Researcher: The target is a bacterial putative GTP cyclohydrolase 1 type 2: MYKLVFFVPESHKELVKEAIFNAGAGQFDGYEFCSWETLGTGQFRPLSGSQPFIGESGKIEQVNEYRVETICTNDTIKAAVSALKLAHPYEEPAYQYWLVNQEDF

The starting binder is a nanobody, numbered sequentially along its chain: EVQLVESGGGLVQPGGSLTLSCAASGFTVSTYNMAWYRQAPGKKRELVAGILYTGVTFYMDSVKGRFTISRDNAKNSVYLQMNSLRAEDTAVYYCARRNGTLPKISGDAFSWGQGTLVTVSS

A model of the two together, with the target as the first chain:
Amino acid sequence: MYKLVFFVPESHKELVKEAIFNAGAGQFDGYEFCSWETLGTGQFRPLSGSQPFIGESGKIEQVNEYRVETICTNDTIKAAVSALKLAHPYEEPAYQYWLVNQEDF
Amino acid sequence: EVQLVESGGGLVQPGGSLTLSCAASGFTVSTYNMAWYRQAPGKKRELVAGILYTGVTFYMDSVKGRFTISRDNAKNSVYLQMNSLRAEDTAVYYCARRNGTLPKISGDAFSWGQGTLVTVSS
Repeated sequence: MYKLVFFVPESHKELVKEAIFNAGAGQFDGYEFCSWETLGTGQFRPLSGSQPFIGESGKIEQVNEYRVETICTNDTIKAAVSALKLAHPYEEPAYQYWLVNQEDF
Repeated sequence: EVQLVESGGGLVQPGGSLTLSCAASGFTVSTYNMAWYRQAPGKKRELVAGILYTGVTFYMDSVKGRFTISRDNAKNSVYLQMNSLRAEDTAVYYCARRNGTLPKISGDAFSWGQGTLVTVSS
């Protein structure tokens, strides 16, 4: 089982969630569309040659965004990441996934 | 070499229907994630609907239940069926292909068509 985490502005949060849930993310033990989210401040500095959705090359930017987390199986992680990239407003969405251990229910 | 050609736009009354077509060449549509975007005057381009290479679809909230994205692999084409059209759906509609994942390849995250105009007015 994978934990999938990504960062998204409020304007696209629900669109990206729908895309990944339709791709099979967020299914767990009789529930679907399972996620958790928190509002926070993202920070980055675009380098020369980048094509940022927000900000200018060489300048530190801060944006309000959500950290969203959900779960995926081995069978759904590739489709969920693909859906995330299609729906996300950034060229290179910030996302990570890793294997997690949990007890059987 | 990659080309996306939209067609099917036009003038339609509120409540009417249109089908947009996107004929693709230079690649196979079923191996890429495809999308429809739209841009109204004075607004930013926004995603309307997407179809993954797996066939999974998703939609922006304002078009759910009214619009359907689909593809025909034999014709190498993507479609947007638009029903119950509203004045706020007036925009230029663009077909898009999500390109590869590496941003250091020169170029955009998407390949775009030239667009087709949809006008919804009485």

Modeller: Every structure and outcome here is a computed prediction, with nothing measured in a lab.

Researcher: The first trial is L52->K + R98->Y, in the binder's CDR2 and CDR3. What happens?

Modeller: Predicted affinity falls sharply. In the starting design, our reference, L52 rests against target A83 and L86, while R98 hydrogen-bonds to the backbone of target E91. The variant has no reliable placement. Burying lysine's charge in a nonpolar patch could be costly, but either edit may be responsible.

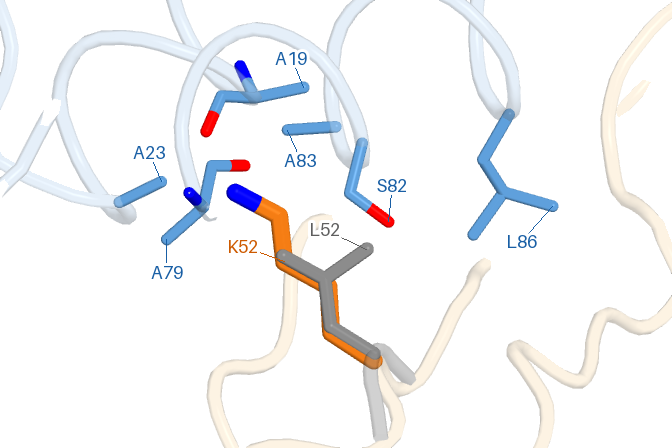
L52->K is overlaid on the reference pose near target A83 and L86, with the old side chain gray, the new one orange and target residues blue. In every panel, a dashed line is a polar contact in that particular model; the text goes by what most predictions agree on, which may be fewer bonds.

Researcher: What about T57->A in CDR2 + R98->Q?

Modeller: The pair is predicted to be harmful. T57 bonds to target N22 through its backbone, which alanine could also do, so suspicion leans toward losing arginine's reach to E91. The new pose is uncertain, however, and the edits aren't separated.

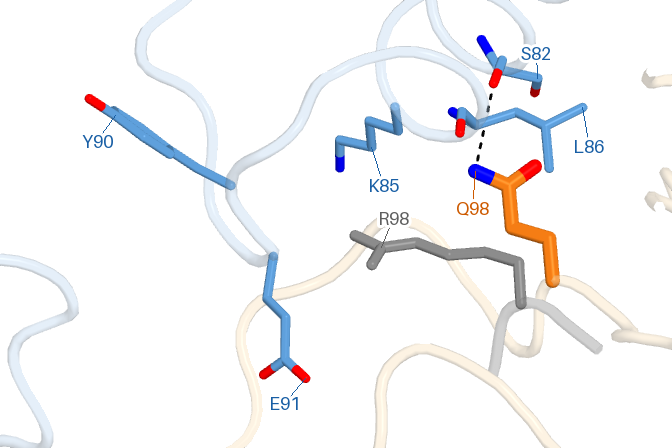
R98->Q is shown near target K85, Y90 and E91.

Researcher: And N33->A, in CDR1?

Modeller: The modelled interface deteriorates. N33 hydrogen-bonds to the backbone of target S82 and touches L86. Alanine's methyl cannot make that bond, which may explain why this variant finds no clear position.

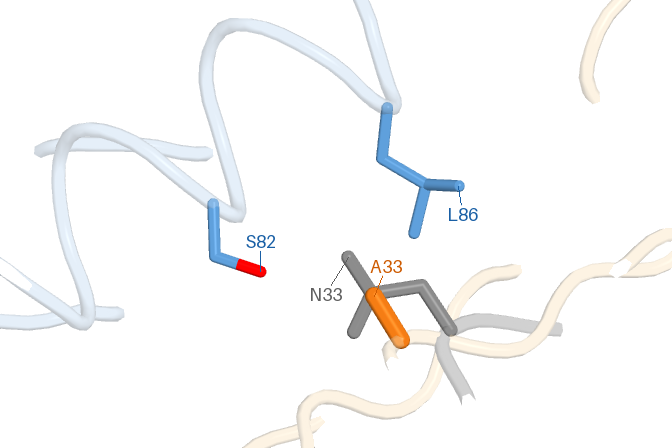
N33->A appears beside target S82 and L86.

Researcher: How does Y53->T + A109->N fare?

Modeller: It is predicted to be damaging. Y53 in CDR2 only grazes target K78, A79 and S82, and A109 in CDR3 sits against target E91. One side chain shrinks while the other grows, and without a dependable pose I cannot divide the blame.

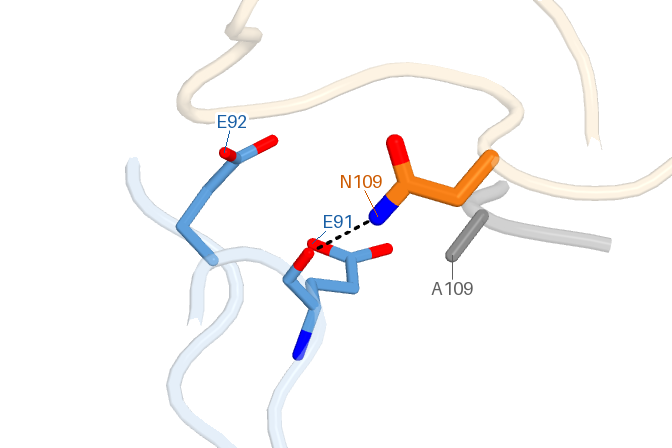
A109->N is drawn with target E91 and E92.

Researcher: What does L52->Y do?

Modeller: It is predicted to be very harmful. Leucine fits against A83 and L86 on a target helix, whereas the tyrosine variant has no settled placement. A long, rigid ring probably needs more room than this spot offers.

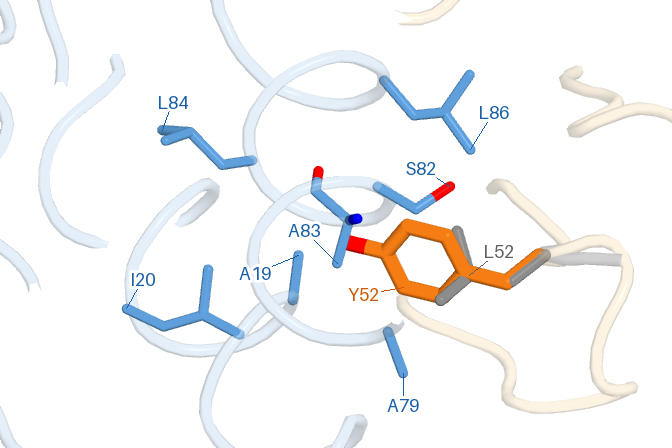
L52->Y is laid onto the reference pose near target A19, A83 and L86.

Researcher: What about R98->S?

Modeller: Predicted affinity falls. The new contacts are unclear, but serine is presumably too short to take over arginine's bond to the target E91 backbone.

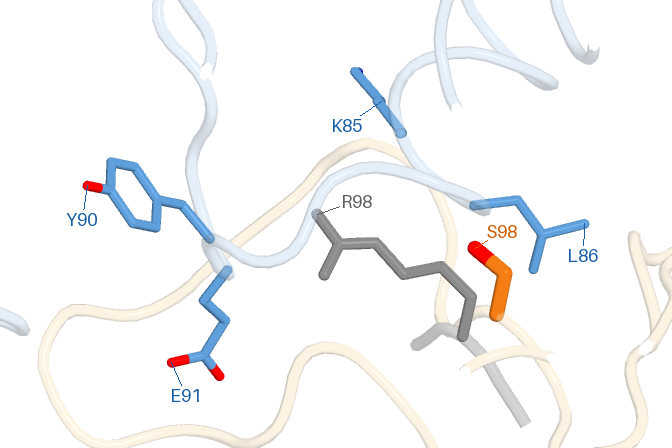
R98->S is shown with target K85, Y90 and E91.

Researcher: And G50->I, in CDR2?

Modeller: The modelled interface deteriorates severely. Glycine just brushes target L86, and with isoleucine the binder cannot be placed reliably. A branched side chain likely crowds the space that L86 occupies, so even a faint contact can mark a tight spot.

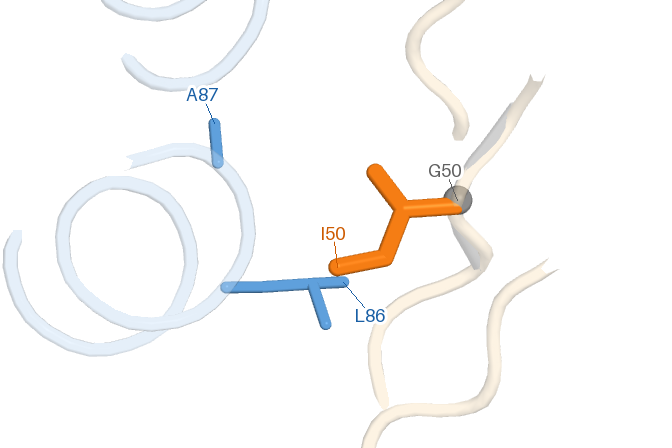
G50->I is overlaid on the reference pose beside target L86 and A87.

Researcher: How does R98->N turn out?

Modeller: It is predicted to be harmful. Asparagine can donate hydrogen bonds, as arginine does to target E91, yet no convincing pose emerges. That suggests polarity without length is insufficient.

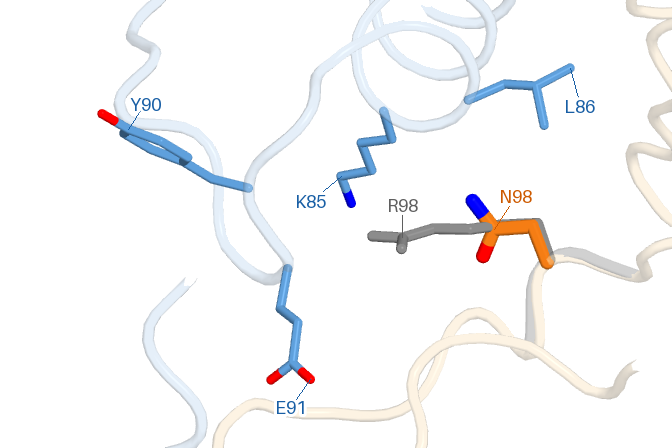
R98->N is laid onto the reference pose near target K85 and E91.

Researcher: And R98->I?

Modeller: Predicted affinity falls steeply. Isoleucine's side chain has no donor for the target E91 backbone, and the binding position becomes uncertain. Losing both reach and polarity may be why it fares worse than serine or asparagine.

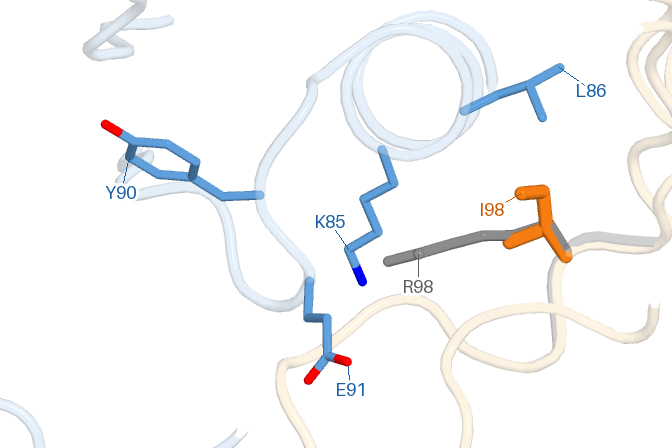
R98->I is superimposed on the reference pose near target K85, L86 and E91.

Researcher: What happens with N33->A + T101->D, the latter in CDR3?

Modeller: The modelled interface improves greatly, and this becomes the reference. A33 gives up the bond to target S82 but still touches L86. Binder A35 now meets L86 too, framework Y37 hydrogen-bonds to its backbone, and framework L47 reaches target A87. Meanwhile, binder L52 leaves target L86, and binder F58 leaves target L15.

Since N33->A alone is predicted to be harmful, T101->D makes the difference in this background, though it is never tried by itself. T101 skims target K85, and a negative charge could suit that lysine. But D101 holds no steady target contact in this trial, so its contacts don't explain the gain.

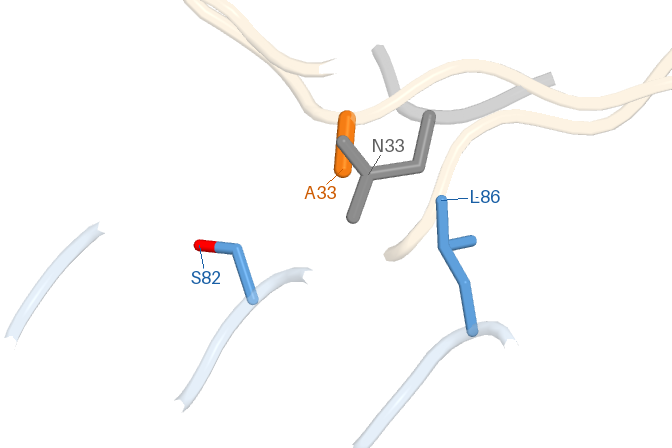
N33->A is shown next to target S82 and L86.

Researcher: With both edits carried forward, what does Y53->F do?

Modeller: Predicted affinity rises, and the edit joins the reference. Y53 lies against target K78 and A79 and hydrogen-bonds to the A79 backbone. Phenylalanine keeps the packing without the bond. The ring seems to be the useful part, and the hydroxyl may not repay the cost of shedding water.

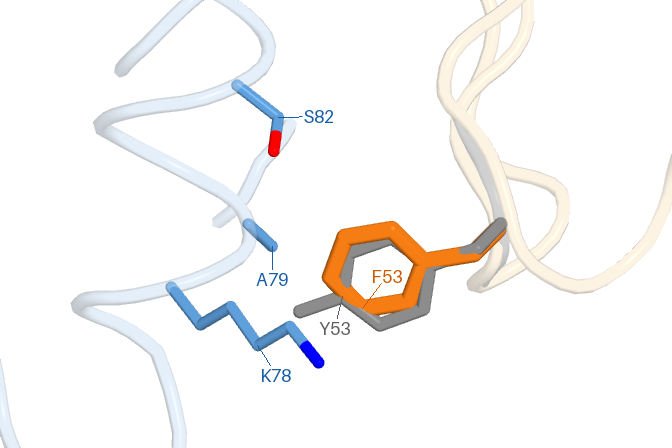
Y53->F appears with target K78, A79 and S82.

Researcher: How about A109->R?

Modeller: It is predicted to be highly damaging. Alanine nestles against target E91, while the arginine variant has no trustworthy pose. A positive charge near glutamates looks attractive, but there may be room only for something small, which also fits the trial containing A109->N.

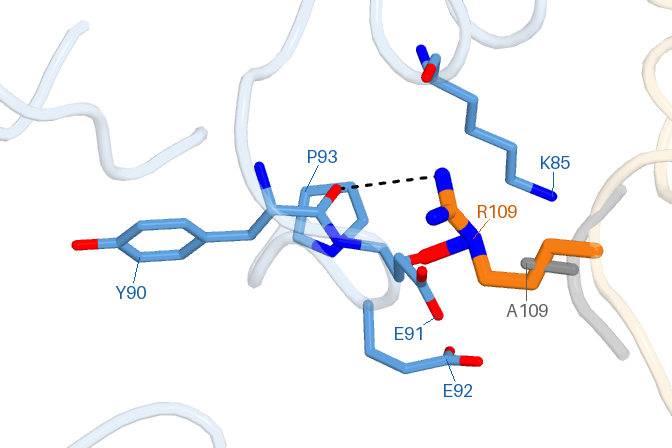
A109->R is drawn near target K85, E91 and E92.

Researcher: And F58->M, in CDR2?

Modeller: The modelled interface deteriorates. Methionine touches the same target residues as phenylalanine: A19, A83 and L86. Elsewhere, though, binder L52 loses target A23, T57 loses its bond to target N22, and R98 loses the salt bridge it makes with target E92 in the reference. The rigid ring may brace the whole interface better than a flexible chain.

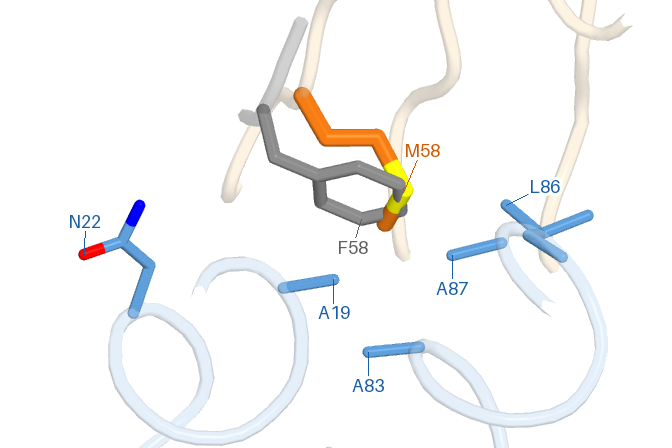
F58->M is shown among target A19, A83 and L86.

Researcher: What comes of R98->W?

Modeller: Predicted affinity falls. Here R98 lies along target K85 despite their like charges, bonds to the E91 backbone and pairs with E92. Tryptophan leans on target S82 and K85 but makes neither polar link, and binder A109 loses touch with target E91. Packing apparently cannot replace those links.

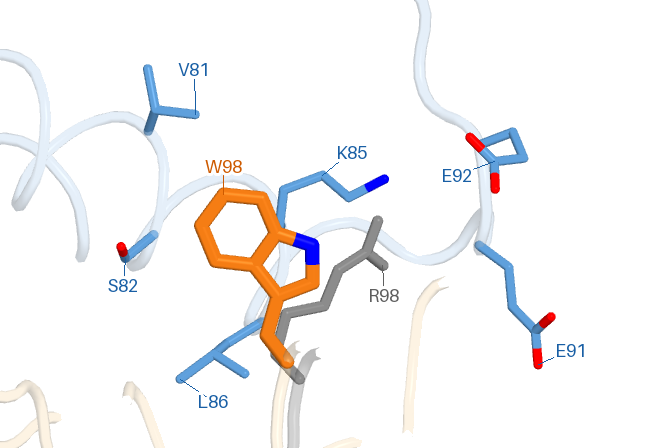
R98->W appears near target S82, K85, E91 and E92.

Researcher: What about V56->Q, in CDR2?

Modeller: That is predicted to be very harmful. Valine sits against target N22. Glutamine could in principle hydrogen-bond there, but the variant has no clear docking position. A compact nonpolar group probably fits this surface better.

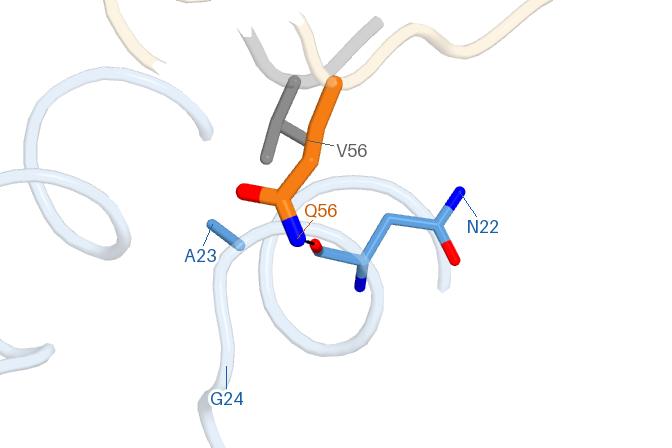
V56->Q is drawn beside target N22, A23 and G24.

Researcher: And A35->N in CDR1 + F58->M?

Modeller: The modelled interface deteriorates badly. A35 and F58 both touch target L86 in the reference, and the variant's contacts cannot be assigned. The drop exceeds that of F58->M alone, suggesting an added cost from putting a larger, polar amide against the leucine.

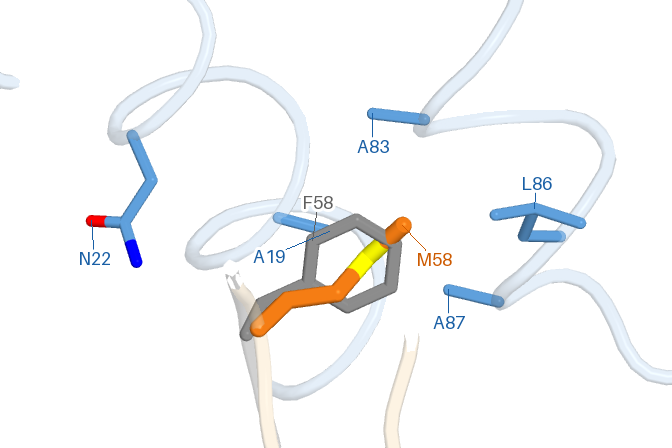
F58->M is overlaid on the reference pose near target A19, A83 and L86.

Researcher: Which design is best overall?

Modeller: The one carrying N33->A + Y53->F + T101->D: EVQLVESGGGLVQPGGSLTLSCAASGFTVSTYAMAWYRQAPGKKRELVAGILFTGVTFYMDSVKGRFTISRDNAKNSVYLQMNSLRAEDTAVYYCARRNGDLPKISGDAFSWGQGTLVTVSS

Its modelled interface is much better than the starting one, though the structure is predicted with only moderate confidence. In this structure, binder D101 does form a salt bridge with target K85.

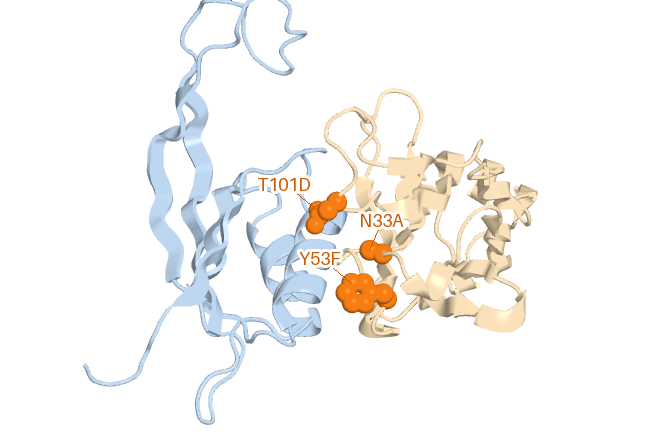
The whole final complex has the target in pale blue, the binder in pale orange and the side chains changed from the start as orange spheres.

Researcher: So what does this target want from a binder?

Modeller: The predictions favor a close nonpolar fit over its helices. Target L86 is surrounded by small binder A33 and A35 and aromatic F58, with Y37 bonding to its backbone and G50 apparently leaving room. A33 is favored only alongside D101. Leucine at binder position 52, phenylalanine at 53 and valine at 56 cover the neighbouring helical surface, while the T57 backbone bonds to target N22. From the framework, L47 meets target L15 and A87, and K64 pairs with target E18.

In CDR3, the predictions favor long, positive R98 for the target's E91 and E92 loop, small A109 and aromatic F110 against E91, and acidic D101 near target K85. They argue against replacing R98, adding bulk at 50, 52 or 109, putting polar amides at 35 or 56, and trading the F58 ring for a flexible chain.